# A nanobody on the DnaA N-terminal domain: side chains at the interface

The target is the DnaA N-terminal domain-containing protein from Gemmatimonadota.

Target sequence: MTMIPTRWRTLVHDQLESAQRRAQQAERHLADDDGGRALQEAYPAVVAGATIRVWIESPPWQHVMTPEAMHRRVQENLPSLFAALAGMDVQQVLTSPWRTTDARKYVVEARGFIDATAELTAPWLAQK

Starting binder, a nanobody numbered sequentially from its first residue: QVQLQESGGGLVQAGGSLRLSCAASGTDVSINGMGWYRQAPGKQREWVAGIYTSGKKVYADFVKGRFTISRDNAKNTVFLQMNSLKPEDTAVYYCNREEITPFLEEEPWGKGTQVTVSS

Here is the predicted structure of the unmutated complex.
Amino acid sequence: MTMIPTRWRTLVHDQLESAQRRAQQAERHLADDDGGRALQEAYPAVVAGATIRVWIESPPWQHVMTPEAMHRRVQENLPSLFAALAGMDVQQVLTSPWRTTDARKYVVEARGFIDATAELTAPWLAQK
Amino acid sequence: QVQLQESGGGLVQAGGSLRLSCAASGTDVSINGMGWYRQAPGKQREWVAGIYTSGKKVYADFVKGRFTISRDNAKNTVFLQMNSLKPEDTAVYYCNREEITPFLEEEPWGKGTQVTVSS
């Protein structure tokens, strides 16, 4: 029977809620015509979701990964538009000007990815 | 940009109590999980306690009911009430966000606050 330690179960739940909140904030920034801030909210949310997906396969209480291996595994779990950004200077990309119409595609993908991650994670979190 | 300032440490006799504070800026303790960590000389930093956005509190096994984490959202501050202190609790105590994002800039650790428990 797979058991998830309380610390990690609580952290994953908390990070999913934070990611969902960031996606909502990104949508609000789009409504305010601020594509740059929308991306700045969406990117950490998507990275958190990708990290959770890695943990489902390689739980952190059972496996030790180097930072480099973890980074690679997370990048492999990013959704398509965000995966394309990972090969760039992410900080420069996130701070550059963004038209709202361009940023909207990323925010839509981020919201779908986070929702799908929450659905994927729910049965995993329910294991005892 | 995130700044964390720990305080409230000191020298105390075994069995005594201390209350640690963590003043945060650049991050909001009400919408982020927050944790306390400690590091004794020659050892790796270890997790002590966490408080999450739901208000749920989780403790390391060695705490055994002696410590209580809490927060004051209006002051953007997290606390660790430490009771029944033992010499093995001697360490520098740090607060930080409970984040899982390896790509993002590592959050700055504060200087910590020294807790010394004499026998």
């Amino acid at each position: 029977m797979t058991m998830i330690p309380t610390r990690w179960r609580t952290l994953v739940h908390d990070q999913l809620e934070s990611a969902q909140r960031r996606a909502q904030q990104a949508e609000r920034h789009l409504a305010d015509d601020d594509g740059g801030r929308a991306l700045q909210e969406a990117y950490p949310a998507v990275v958190a979701g990708a990290t959770i997906r890695v943990w489902i396969e390689s739980p952190p209480w059972q496996h030790v990964m180097t930072p480099e291996a973890m980074h690679r595994r997370v990048q492999e779990n990013l959704p398509s538009l965000f995966a394309a950004l990972a090969g760039m200077d992410v900080q420069q990309v996130l701070t550059s000007p963004w038209r709202t119409t361009d940023a909207r595609k990323y925010v839509v993908e981020a919201r779908g990815f986070i929702d799908a991650t929450a659905e994927l994670t729910a049965p995993w979190l329910a294991q005892k | 940009q995130v700044q964390l300032q720990e305080s409230g440490g000191g020298l105390v006799q075994a069995g005594g109590s201390l209350r640690l504070s963590c003043a945060a800026s650049g991050t909001d303790v009400s919408i982020n999980g927050m944790g306390w960590y400690r590091q004794a000389p020659g050892k790796q930093r270890e997790w002590v306690a966490g408080i999450y956005t739901s208000g749920k509190k989780v403790y390391a096994d060695f705490v055994k009911g002696r410590f209580t984490i809490s927060r004051d959202n209006a002051k953007n501050t997290v606390f660790l009430q430490m009771n029944s202190l033992k010499p093995e609790d001697t360490a520098v105590y740090y607060c930080n966000r409970e984040e899982i994002t390896p790509f993002l800039e590592e959050e700055p650790w504060g200087k910590g606050t020294q807790v010394t428990v004499s026998s």

The structures here, and every verdict on binding, are computed by a model that scores predicted interfaces; nothing has been measured.

## The CDR3 tip and the edge of CDR2

Trial 1 makes two edits in the binder's CDR3, E99T and F103W. Together they are predicted to be helpful, and the pair becomes the working design. Binder F103 lies against target V47, H71, V74 and Q75; W103 keeps V47 and V74 and adds M70, while H71 and Q75 drop away. Position 99 only grazes the target before and after. Two backbone H-bonds are lost, from E98 to Q15 and from residue 100 to T51. Tryptophan's larger aromatic surface probably suits this mostly nonpolar patch, though E99T may contribute too.

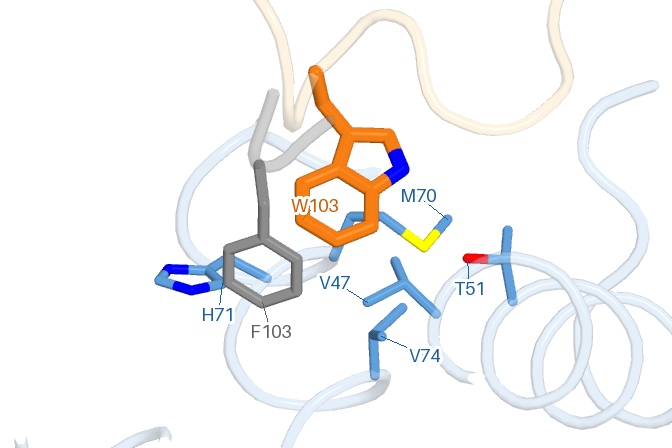
F103W in close-up, with the old side chain in gray, the new one in orange and target residues V47, T51, M70, H71 and V74 in blue. These views use one predicted model apiece and draw its polar contacts as dashes; the text follows the consensus of the predictions, so the two can differ.

Trial 2 edits T53R and K57L in CDR2 and L104I in CDR3. The combination is predicted to bind more tightly and is carried forward. T53 holds target D14 through both its backbone and its side chain. R53 keeps the backbone H-bond but turns its side chain to target R21, where two positive charges sit close together. Residue 57 has no steady contact in either form, and I104 stays against V47 as L104 did. The E98 backbone H-bond to Q15 returns. These contacts do not clearly explain the gain, and no single edit can claim it.

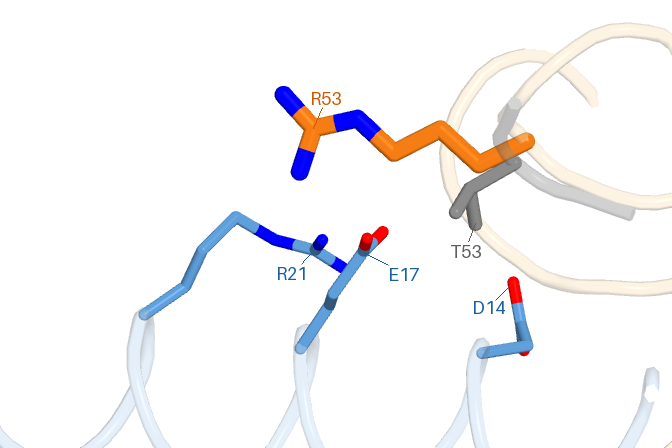
T53R in close-up, with target residues D14, E17 and R21.

## The middle of CDR2 and the centre of CDR3

Trial 3 pairs Y52W in CDR2 with I100L in CDR3. The pair is computed to be unfavorable, so the working design stays as it was. Y52 rests on target T10, L11 and D14; W52 keeps all three, reaches R7 and adds an H-bond to T10. L100 keeps the nonpolar surroundings of I100 but moves its backbone H-bond from Q15 to T51. S54 gains H-bonds to D14. Against this, R53 leaves R21, V58 leaves T10, and E98 loses its backbone H-bond to Q15. The bulkier tryptophan may be crowding its neighbors, at a cost the new contacts do not repay.

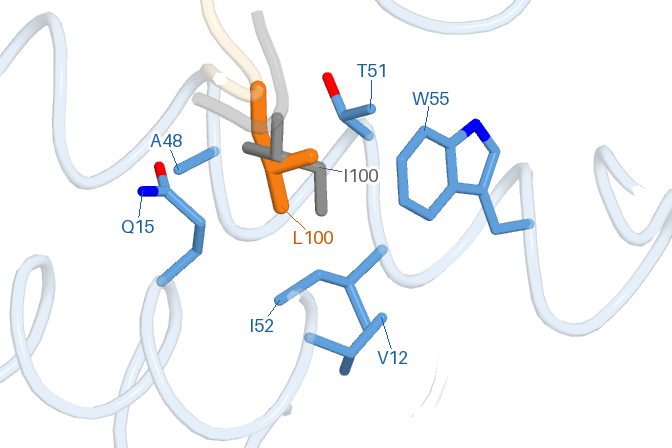
I100L in close-up, with target residues V12, Q15, A48, T51, I52 and W55.

Trial 4 joins G33P in CDR1 to I100S in CDR3. This is predicted to be severely damaging, and the edits are dropped. In the working design G33 just brushes D14, while I100 sits among target Q15, A48, T51, I52 and W55. With the edits, the model finds no placement it trusts, so there are no new contacts to compare. A likely factor is that serine is small and polar where the target offers largely nonpolar surface, but the proline could also be responsible.

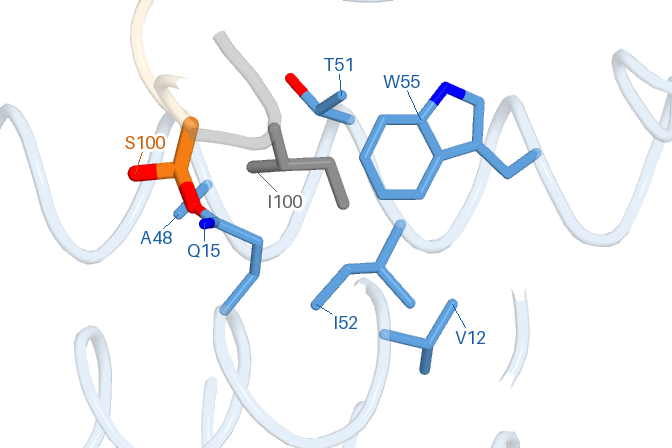
I100S in close-up, with target residues V12, Q15, A48, T51, I52 and W55.

Trial 5 changes Y52P in CDR2 and E98T in CDR3. The result is computed to be highly unfavorable, and the working design is kept. Y52 covers T10, L11 and D14, and E98 forms a salt bridge with target R7 as well as a backbone H-bond to Q15. Again the predicted complex is too uncertain to read contacts from. Threonine carries no charge to pair with R7, and proline lacks tyrosine's aromatic ring; either loss could matter, and the trial cannot separate them.

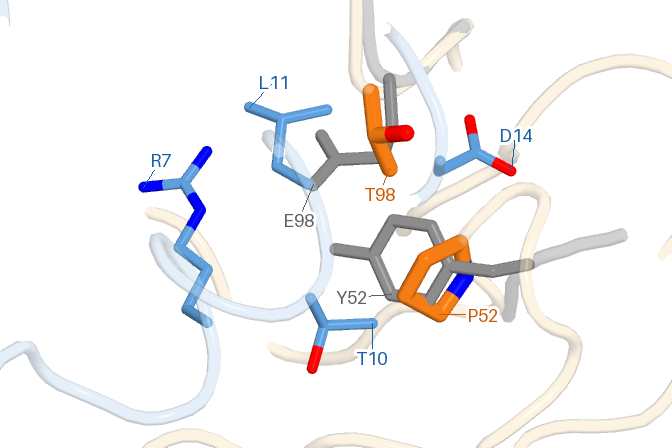
Y52P and E98T, the variant laid onto the earlier design's pose, with target residues R7, T10, L11 and D14.

Trial 6 applies I100V and E107Q, both near the end of the binder chain. The two are predicted to be advantageous, and they join the working design. V100 keeps the backbone H-bond to Q15 and every neighbor of I100, and now also meets target L11. Residue 107 has no steady target contact in either form. Valine is slightly smaller than isoleucine and just as nonpolar, so it may simply fit this site better, though E107Q cannot be ruled out as a contributor.

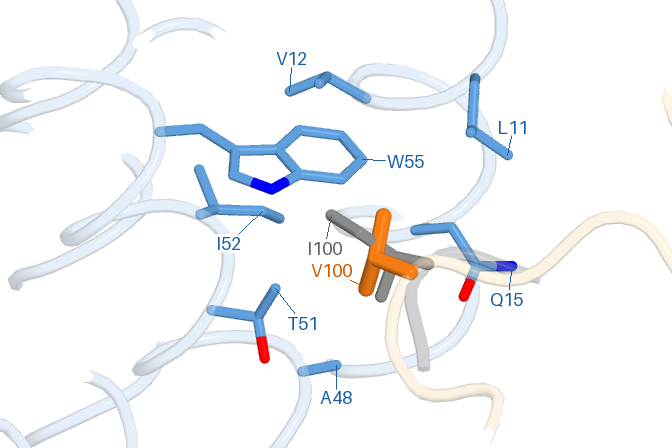
I100V in close-up, with target residues L11, V12, Q15, A48, T51, I52 and W55.

## CDR2 again, and the CDR3 tip

Trial 7 tests Y52F with R53T, neighbors in CDR2. The model expects weaker binding, and neither edit is kept. F52 touches the same T10, L11 and D14 as Y52, lacking only the hydroxyl. T53 leaves R21 and regains its backbone and side-chain H-bonds to D14, and W103 picks up an H-bond to T51. On contacts alone this looks at least as good as before, so the listed interactions do not explain the result.

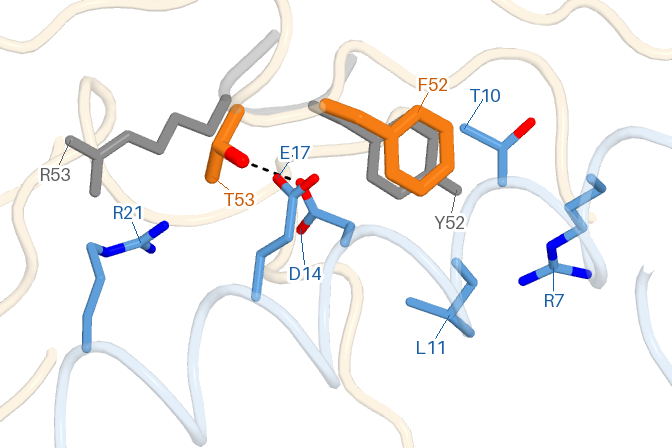
Y52F and R53T in close-up, with target residues R7, T10, L11, D14, E17 and R21.

Trial 8 alters two CDR3 residues, T101M and W103V. They are predicted to be harmful together, and the working design stands. W103 covers V47, M70 and V74; V103 loses all three and meets only H71. M101 holds V47 but gives up the contact T101 had with A48. R53 gains a backbone H-bond to D14. Valine is probably too small to cover the surface that tryptophan does, although T101M may add to the cost.

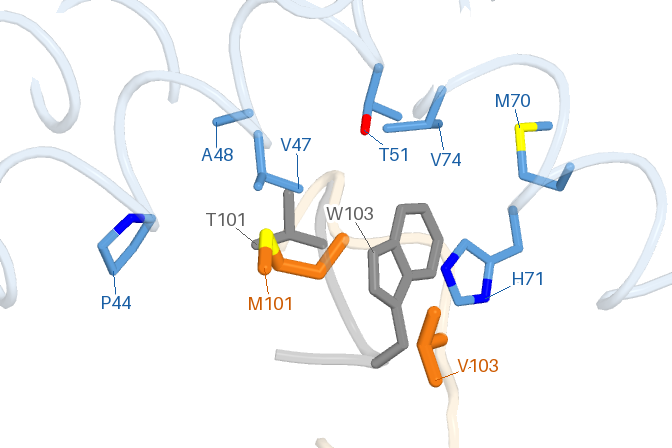
W103V and T101M in close-up, with target residues P44, V47, A48, T51, M70, H71 and V74.

## Charges at the rim and the pocket around residue 100

Trial 9 combines K56H in CDR2 with V100T and E105Q in CDR3. The set is predicted to bind much more weakly and is set aside. K56 lies along T10, which H56 only skims. T100 gains a side-chain H-bond to Q15 and keeps the backbone one, but loses L11 and A48. E105 has a salt bridge with target R22; Q105 has no steady contact. R53 gains a backbone H-bond to D14, while T99 loses its H-bond to Q15, T101 leaves A48 and I104 leaves V47. Neutral glutamine cannot replace the salt bridge, which is one plausible cost among several.

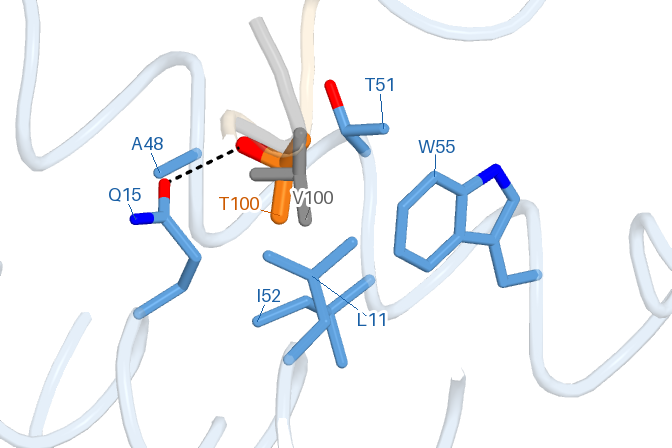
V100T in close-up, with target residues L11, Q15, A48, T51, I52 and W55.

Trial 10 brings G33A in CDR1, Y52F in CDR2 and V100L in CDR3. Its edits are computed to be strongly unfavorable, so none is carried forward. A33 grazes D14 just as G33 did, and F52 keeps the contacts of Y52. The visible change is at residue 100, where leucine loses A48, T51 and the backbone H-bond to Q15. T99 also loses its H-bond to Q15. Leucine is as nonpolar as valine but larger, and may fit less well here.

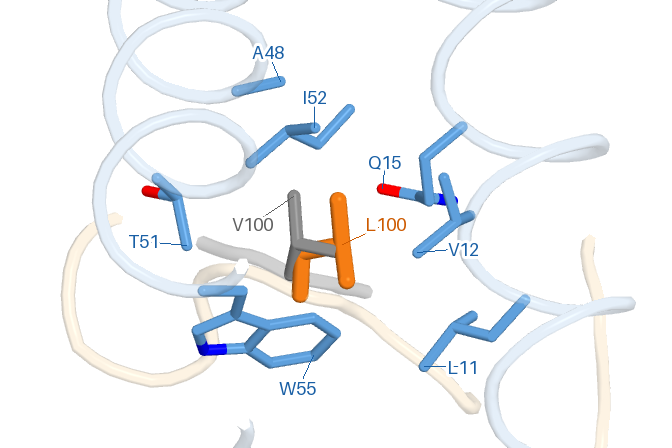
V100L in close-up, with target residues L11, V12, Q15, A48, T51, I52 and W55.

Trial 11 puts G33Y in CDR1 beside Y52D in CDR2. This pair is predicted to be severely damaging, and the working design is unchanged. G33 only touches the edge of D14, while Y52 lies on T10, L11 and D14. No reliable arrangement emerges with the edits in place. An aspartate at 52 would bring negative charge toward target D14, a plausible source of repulsion, but the bulky tyrosine at 33 may share the blame.

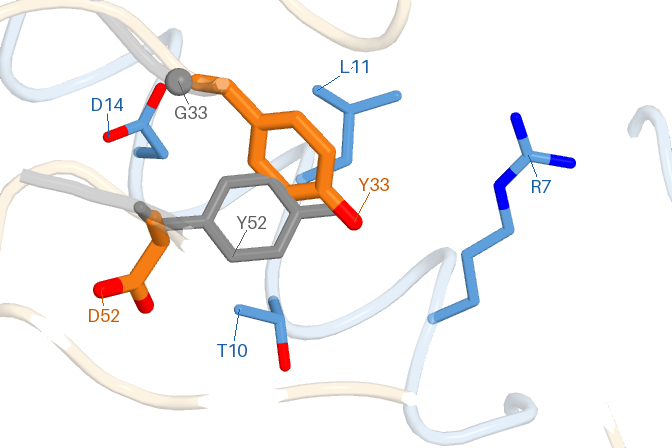
Y52D and G33Y, the variant laid onto the earlier design's pose, with target residues R7, T10, L11 and D14.

Trial 12 introduces R53E in CDR2 with V100K and T101W in CDR3. Together they are predicted to be very harmful and are not retained. E53 does find partners: a salt bridge with R21, an H-bond to S18 and a backbone H-bond to D14, whose like charge is close by. Y52 gains an H-bond to the backbone of R7, and S54 gains H-bonds to D14. But K100 has no steady contact, W101 trades A48 for Q15 and P44 while keeping V47, T99 loses Q15 and I104 loses V47. The whole pose shifts. Charged lysine probably suits the nonpolar surroundings of residue 100 poorly.

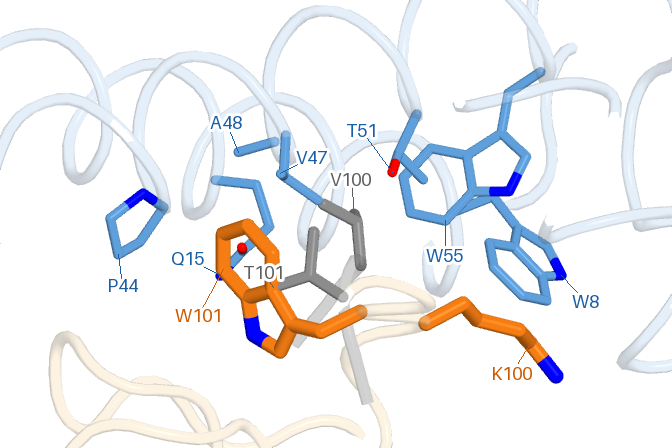
V100K and T101W in close-up, with target residues W8, Q15, P44, V47, A48, T51 and W55.

Trial 13 tries R53G in CDR2 and V100T in CDR3. The model predicts much weaker binding, and the working design remains. G53 has a backbone H-bond to D14 but no side chain to reach R21. T100 gains a side-chain H-bond to Q15, moves its backbone H-bond from Q15 to T51 and loses L11. Threonine's polar hydroxyl may be a poor exchange for valine's nonpolar surface, though the loss of arginine is not separated from it.

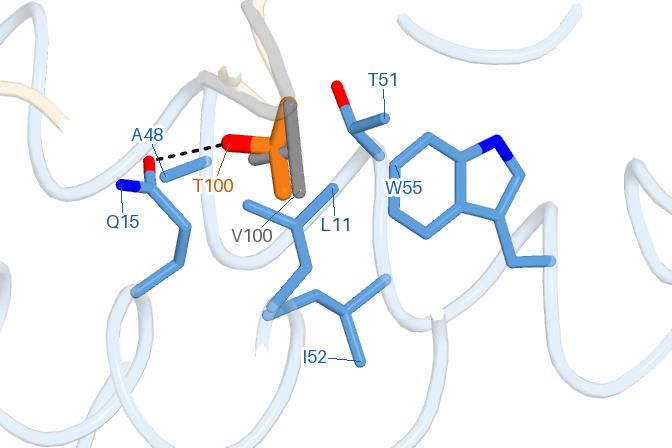
V100T in close-up, with target residues L11, Q15, A48, T51, I52 and W55.

## CDR1, the rim and the far end of CDR3

Trial 14 edits I31T in CDR1, R53L in CDR2 and E105V in CDR3. The trio is predicted to be damaging and goes no further. I31 merely grazes R21, and T31 loses even that. L53 turns from R21 to D14, adding a backbone H-bond there. V105 has no steady contact where E105 paired with R22. Losing that charge pair is a reasonable suspect, since valine cannot form one.

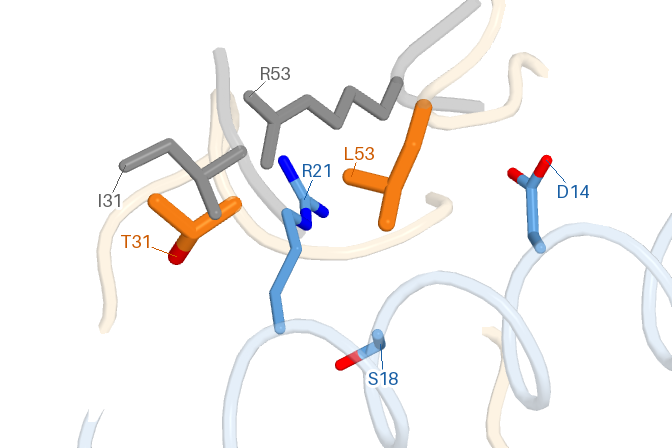
R53L and I31T in close-up, with target residues D14, S18 and R21.

Trial 15 sets I31T in CDR1 alongside V100L and T101A in CDR3. They are computed to be unfavorable, and the working design holds. T31 still grazes R21. L100 keeps all the contacts of V100 and adds a backbone H-bond to T51. A101 exchanges A48 for P44 while staying on V47, and T99 loses its H-bond to Q15. These modest changes explain the result only in part.

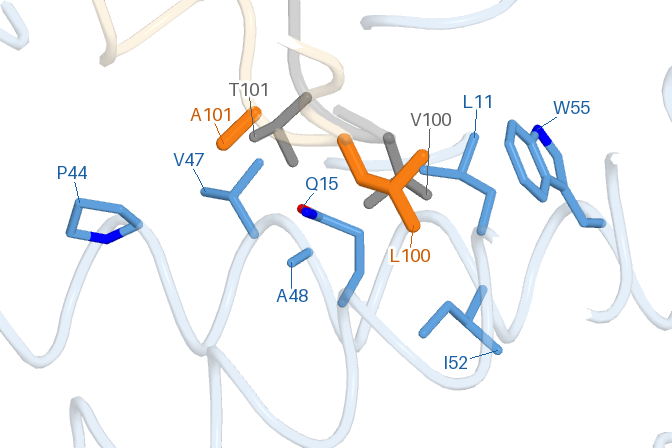
V100L and T101A in close-up, with target residues L11, Q15, P44, V47, A48, I52 and W55.

Trial 16 makes Y52L and K56Y in CDR2 and I104D in CDR3. The edits are predicted to be extremely damaging and are discarded. Y52 covers T10, L11 and D14, K56 lies on T10, and I104 sits against P44 and V47. With all three replaced, the model cannot settle on a dependable complex. A charged aspartate facing nonpolar P44 and V47 is a likely problem, but the CDR2 edits may matter as much.

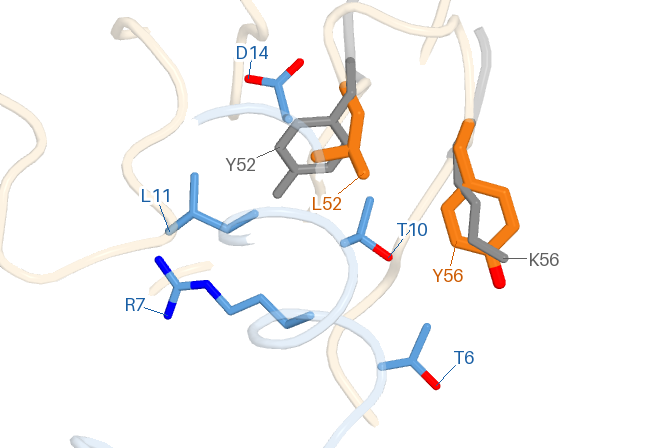
Y52L and K56Y, the variant laid onto the earlier design's pose, with target residues T6, R7, T10, L11 and D14.

## The complete interface

The best design overall is the one reached in trial 6. It carries T53R, K57L, E99T, I100V, F103W, L104I and E107Q, and is predicted to bind far more tightly than the start, with moderate confidence in its interface.

Final binder sequence: QVQLQESGGGLVQAGGSLRLSCAASGTDVSINGMGWYRQAPGKQREWVAGIYRSGKLVYADFVKGRFTISRDNAKNTVFLQMNSLKPEDTAVYYCNRETVTPWIEEQPWGKGTQVTVSS

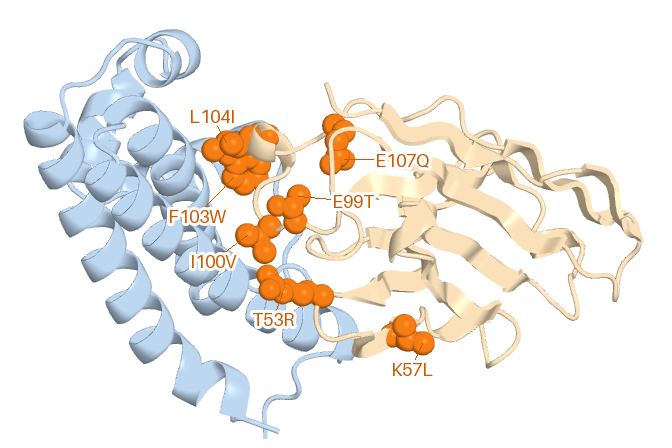
The whole final complex, with the target in pale blue, the binder in pale orange and the side chains that differ from the start as orange spheres.

The predictions favor a binder that matches a nonpolar groove flanked by positive charge. At the centre, position 100 calls for a compact nonpolar side chain among target L11, A48, I52 and W55. Valine serves best so far; leucine, serine, threonine and lysine appear only in sets that lose. Position 103 favors a broad aromatic, tryptophan, over V47, M70 and V74, and position 104 a nonpolar residue against P44 and V47.

At the rim, glutamate at 98 and 105 answers target R7 and R22, and sets that neutralize either one fare worse. In CDR2, tyrosine at 52 covers T10, L11 and D14, and no replacement tried there comes out ahead. Arginine at 53 is also favored, for reasons the contacts leave open. Threonine at 101, glycine at 33 and lysine at 56 are best left alone on present evidence.

What to avoid is polarity or charge at 100, a small residue at 103 and negative charge at 52 or 104. Every trial changed more than one residue, so these are leanings rather than isolated effects. The trials also show that gaining H-bonds does not guarantee a better prediction.